User: The target is a phosphoribosyltransferase domain-containing protein. Where does this minibinder sit on it?

Target: MSDISYTWEEYIDLNEKLVAMVAKSGWQFDSILCLSRGGMRPGDFFSRVYDMPLAVLATSSYREAKGTVQSDLDISDCITGVSELKGRVLLVDDMVDSGKTIREVIEHLKKRYPGITEIRVAVLWYKAHSVLVPDWHVEYLEDNPWIHQPFECYDALGPAKLIELVEAKEAAKKA

Starting binder: NDPEWRSIYILARVILEESKGNPEKYKAVQELLELLKDARDNGDIDSETIEEMFDKLVEIVRM

Computed backbone of the complex, before any changes:
């Protein structure tokens, strides 16, 4: 399995490309909805560029301690950022891996918000084995590489190490 | 695969990019990245090794 690491600059470029693709398509939409946390950054790029609110839907995987049940998707009953979703919705996430998560989210949204007329999906990465084809993607992944996003350095750093890092950076500025 | 190792590895990659204007810091980060890769390849990523690699990273940041 290969690794692909992205710098902050490369990551920003991916987000800019995604927003530009959707804009060039000419597709008009009424709401931007992102999945937390992965979709929040590309979703924010859309929100700022289009000057539209960013709606956020919390999702998480659940796993049994012994691994007897792989994972169930936990979808929040409500969204934040807006009170209702209607019409055409742009659904933003960072990646489509299996495609099952986004498929289940789409089914949930249609039940919960019957005013939705169309949902289209925009992601940074699209893996070949996905059961769902996103409407827009920046990078297609045939060989299932391990993607390292620049902010993922914080996933297991912890507050104590972050304090040390920040203090070191500040000390370097004063030297 | 240790999540803590991955956090340090990604952070080192970010600092490598930031240090391109400082050849000594850049070289030090490259050496740390090789140590991180060697530790992973040898399966040598216990808590003591993780703390040592992070301490090295902090020293480099102070350069």

Expert: The site spans the target's N-terminal residues from D3 to E9, a strand from W146 to H148, the stretch from Q149 to L157, and a helix face from K161 to A172. The binder meets it mainly with helices 1 and 3. All structures and outcomes here are computed predictions about the interface, not measurements.

User: Binder R62, in helix 3, rests on target A168. Is the R62->F design predicted to hold on more tightly?

Expert: Seemingly not; its modelled grip loosens. The ring lies against target A171 instead, perhaps a poor seat for something so bulky.

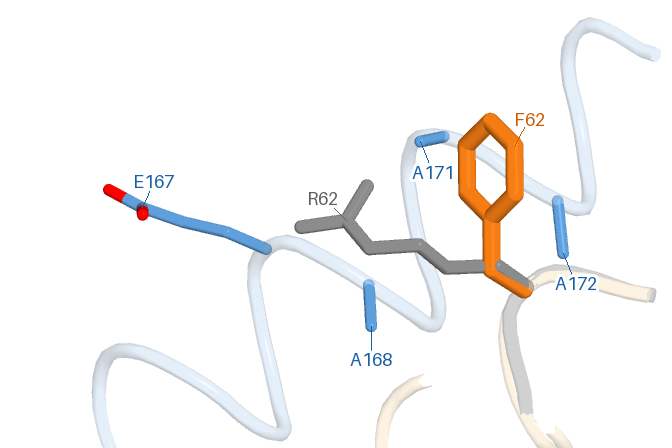
R62->F is shown with the old side chain in gray, the new in orange, and target E167, A168, A171 and A172 in blue. Dashes in these pictures mark polar contacts in a single prediction; some don't hold up in repeat predictions, and the text doesn't count them.

User: Binder L11, in helix 1, touches target C153 and L165. Evaluate L11->Q: better, worse or equivalent?

Expert: A worse binder, as predicted. Glutamine stays against target C153 and hydrogen-bonds to its backbone, but leaves L165. Although binder F54 and L57 pick up that contact, this greasy spot probably suits an amide poorly.

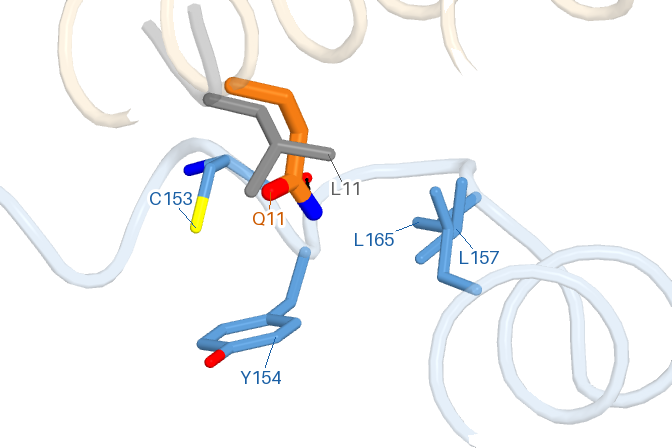
L11->Q is shown with target C153, Y154, L157 and L165.

User: Binder E17, in helix 1, leans on target T7. True or false: E17->I weakens predicted binding.

Expert: True, it is expected to bind less tightly. Isoleucine still meets target T7, so the contacts leave this unexplained.

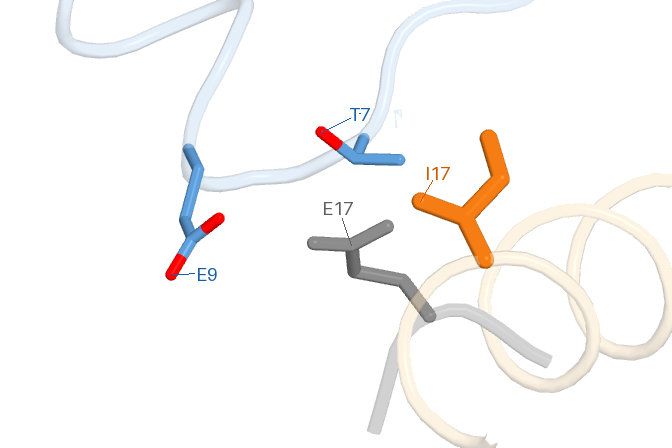
E17->I appears beside target T7 and E9.

User: Binder F54, in helix 3, lies against target L157, K161 and E164. Tell me plainly whether F54->H helps or harms.

Expert: It harms predicted binding. Histidine touches target K161 and L165 and hydrogen-bonds to E164, but loses L157, while binder L11 loses target L165. The smaller, polar ring likely fills this hydrophobic patch less well.

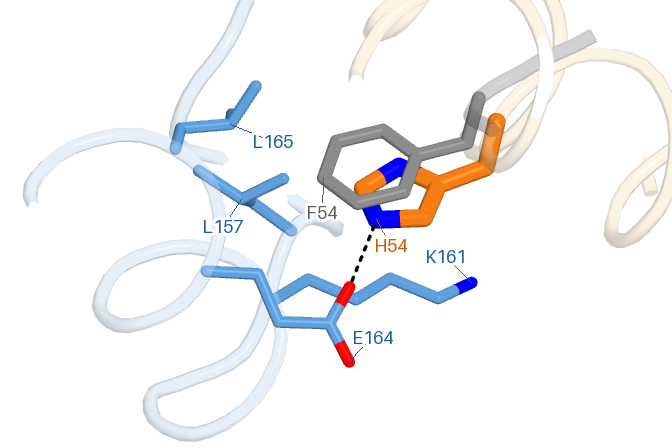
F54->H is shown with target L157, K161, E164 and L165.

User: Binder R6, in helix 1, lies along target W146, H148 and E152, hydrogen-bonding to H148 and the I147 backbone and forming a salt bridge with E152. Would R6->L be an upgrade?

Expert: No, a predicted downgrade. Leucine touches only target H148, and binder R40 loses its salt bridge to target D3. Arginine's reach, charge and hydrogen-bond donors are probably what is missed.

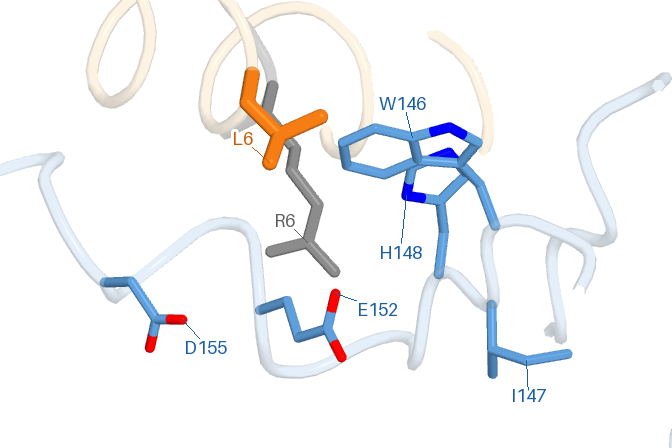
R6->L appears with target W146, I147, H148 and E152.

User: Binder I10, in helix 1, nestles among target H148, P150, E152 and C153. Does I10->M tighten the hold?

Expert: Seemingly not; the computed hold slackens. Methionine keeps only target H148 and C153, and binder R6 loses its hydrogen bonds to target I147 and H148. The longer chain may disturb its neighbor.

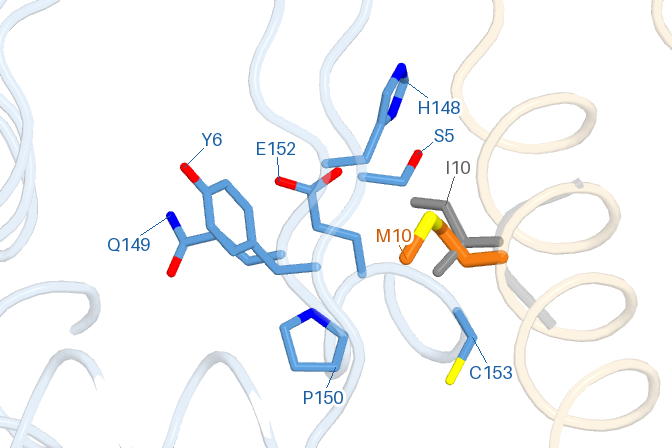
I10->M is shown with target H148, P150, E152 and C153.

User: Binder V61, in helix 3, contacts target A168 and K169. Is V61->W better, worse or equivalent?

Expert: Worse, by prediction. Tryptophan keeps target K169 but trades A168 for L165, suggesting it is too large to sit where valine does.

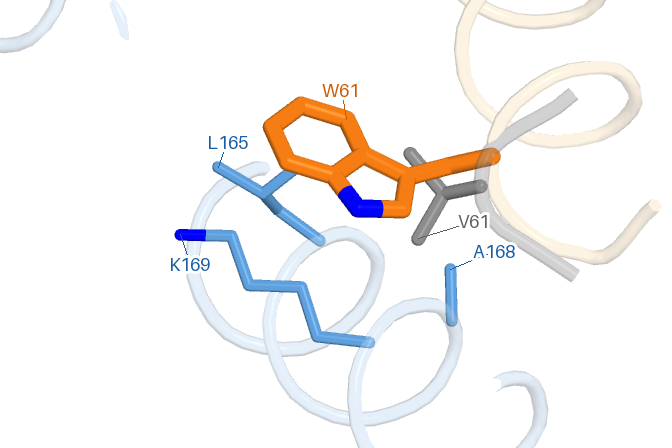
V61->W appears beside target L165, A168 and K169.

User: Back to binder L11, against target C153 and L165. True or false: L11->I is modelled to bind less tightly than the best design so far.

Expert: True, predicted binding weakens. Isoleucine keeps target C153 but loses L165, which binder F54 now touches, and the salt bridge from binder R40 to target D3 disappears. Shape apparently matters here as well as hydrophobicity.

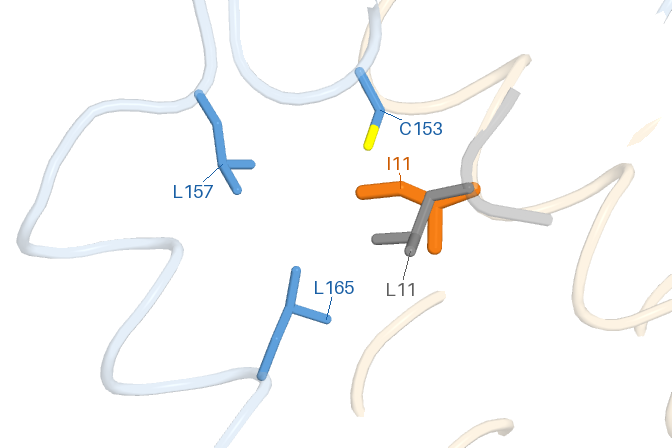
L11->I is shown with target C153, L157 and L165.

User: Binder E4, early in helix 1, only grazes target A156. Does E4->R help or harm?

Expert: It harms computed binding. Arginine also just brushes target A156, and binder P3 settles against that residue. These contacts offer no clear cause.

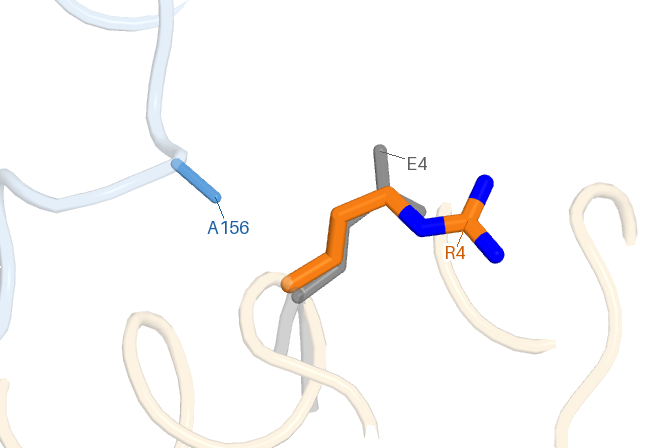
E4->R appears near target A156.

User: Binder Y9, in helix 1, skims target S5 and H148. Suppose someone swaps in Y9->N. An upgrade?

Expert: No, more of a wash in the predictions. Asparagine makes no lasting target contact, so the ring's glancing touches probably add little.

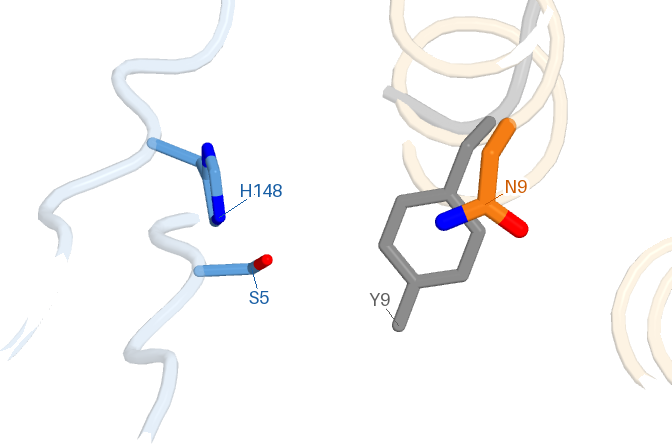
Y9->N is shown with target S5 and H148.

User: Binder N1, in the opening loop, has no stable contact with the target. Does N1->H grip more tightly?

Expert: Seemingly not; the modelled grip stays similar, presumably because histidine finds no steady partner either. The starting sequence remains the best design so far.

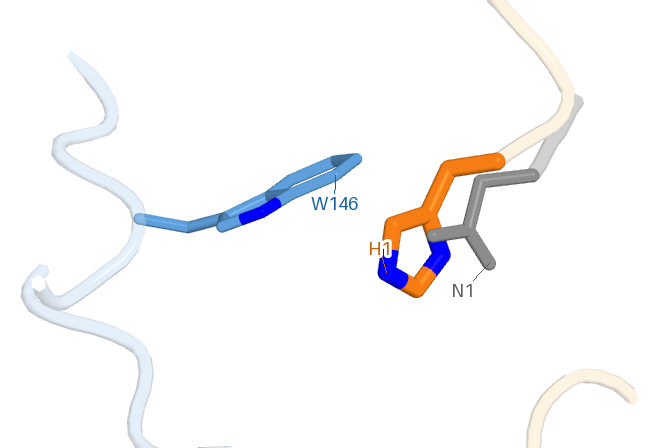
N1->H appears near target W146.

User: Binder I8, in helix 1, also lacks a steady target contact. Evaluate I8->L.

Expert: A better binder in the predictions, and the mutation carries forward. Leucine has no steady target contact either, but binder S7 now rests on target A156, binder R13 meets target S5, and binder E18 forms a salt bridge with target K169. The effect looks indirect: leucine favors helices more than isoleucine does and may adjust how helix 1 sits.

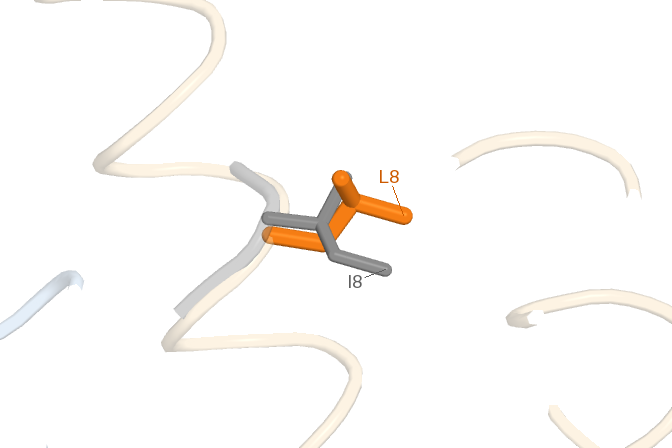
I8->L is shown with no target residue close enough to draw.

User: Binder R62 still rests on target A168. True or false: adding R62->A weakens predicted binding.

Expert: False; expected binding is roughly equal, so arginine stays. Alanine keeps target A168; binder R13 gains a hydrogen bond to target S5, while binder V14 loses target W8. Given the phenylalanine result, touching target A168 may matter more than charge.

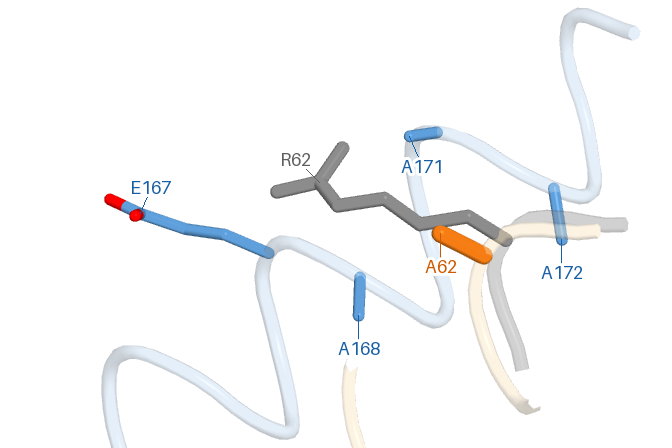
R62->A appears with target E167, A168, A171 and A172.

User: Binder I10 still sits among target H148, P150, E152 and C153. With I8->L in place, does I10->M help or harm?

Expert: It harms modelled binding. Methionine reaches target S5 but leaves P150. Binder R6 loses its hydrogen bond to target H148, and binder R13 comes off target S5, again suggesting crowded neighbors.

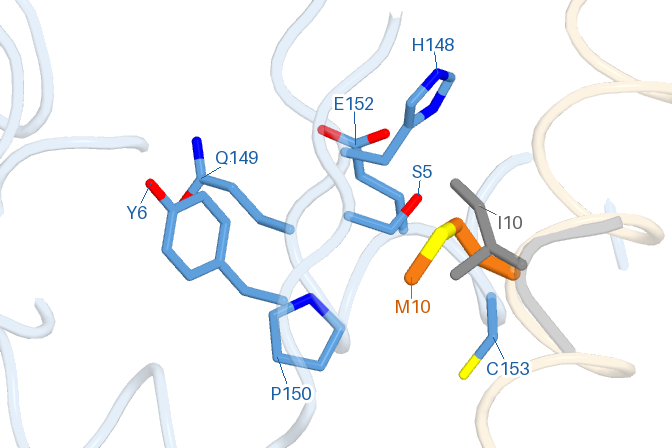
I10->M is shown with target S5, H148, P150, E152 and C153.

User: Binder V58, in helix 3, hardly reaches target E164 and A168. Would V58->L be an upgrade?

Expert: Yes, a predicted upgrade, and it joins I8->L in the best design so far. Leucine presses against target E164 and L165, its extra length probably closing a gap between the helices.

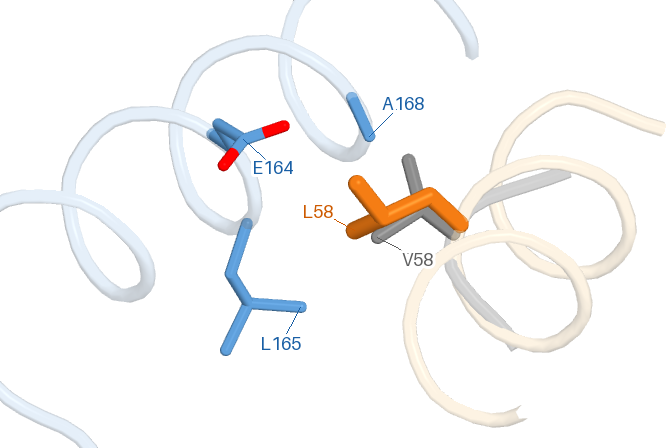
V58->L appears beside target E164, L165 and A168.

User: In that design, binder I10 again touches target H148, P150, E152 and C153. Does I10->M hold more tightly here?

Expert: Seemingly not; its predicted grip loosens. Methionine again trades target P150 for S5. Binder R6 loses its hydrogen bonds to target I147 and H148, and binder V14 slips off target P150. Compact, branched isoleucine appears to fit better.

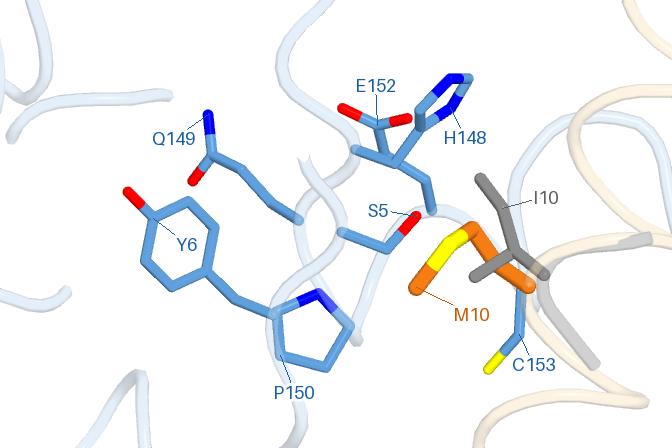
I10->M appears among target S5, H148, P150, E152 and C153.

User: Binder V14, in helix 1, lies against target W8 and P150. Is V14->N better, worse or equivalent?

Expert: Better, as computed, and it is kept. Asparagine exchanges those contacts for a hydrogen bond to the backbone of target P150. Binder S7 also shifts its hydrogen bond from the backbone of target C153 to that of A156. Satisfying a backbone carbonyl plausibly outweighs the lost nonpolar contact.

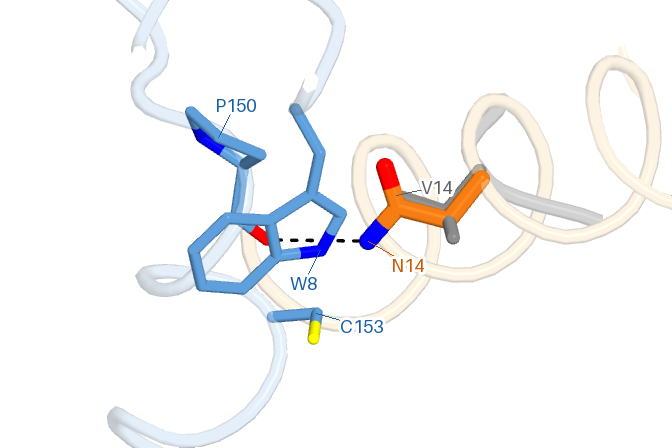
V14->N is shown with target W8, P150 and C153.

User: Binder L11 still spans target C153 and L165. True or false: L11->A lowers predicted affinity.

Expert: True, it is expected to bind less tightly. Alanine merely brushes target C153 and seems too short for L165, the contact that glutamine and isoleucine also lose.

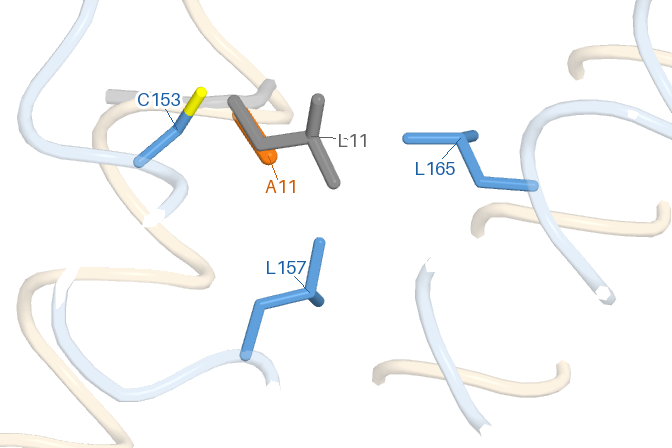
L11->A appears with target C153, L157 and L165.

User: Which design comes out best overall?

Expert: The one combining I8->L, V58->L and V14->N. It is predicted to bind far better than the start, and its interface is modelled with confidence.

Final binder: NDPEWRSLYILARNILEESKGNPEKYKAVQELLELLKDARDNGDIDSETIEEMFDKLLEIVRM

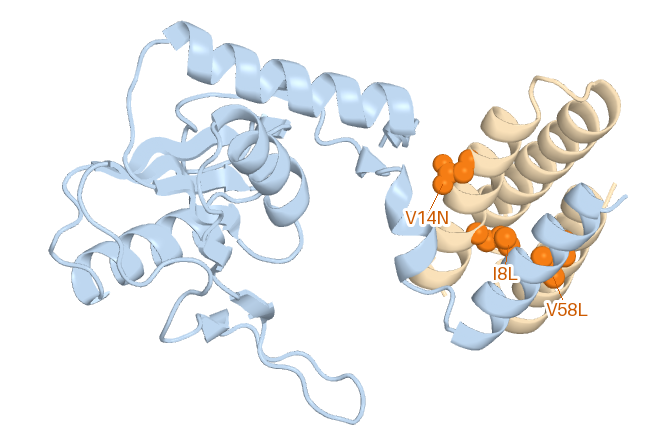
The whole final complex shows the target in pale blue, the binder in pale orange, and the side chains changed from the start as orange spheres.

User: What does this target want from a binder?

Expert: On binder helix 1, the predictions favor arginine at position 6, bonding to the target's I147 backbone, H148 and E152; isoleucine at 10, against target P150; and leucine at 11, spanning target C153 and L165. They also favor asparagine at 14, donating a hydrogen bond to the target's P150 backbone, and leucine at 8, which seems to act indirectly.

On binder helix 3, they favor hydrophobic side chains sized to the space: phenylalanine at 54 against target L157, leucine at 58 reaching target L165, and valine at 61 on target A168 and K169. Around this core, binder E18, R40 and E51 form modelled salt bridges with target K169, D3 and K161 respectively, though no mutation tests them directly. Binder positions 1, 9 and 62 tolerate histidine, asparagine and alanine respectively.

The predictions disfavor leucine at binder position 6, methionine at 10, a polar, shorter or beta-branched residue at 11, histidine at 54, and bulky aromatics at 61 or 62. They also count against arginine at 4 and isoleucine at 17, for reasons the contacts do not reveal.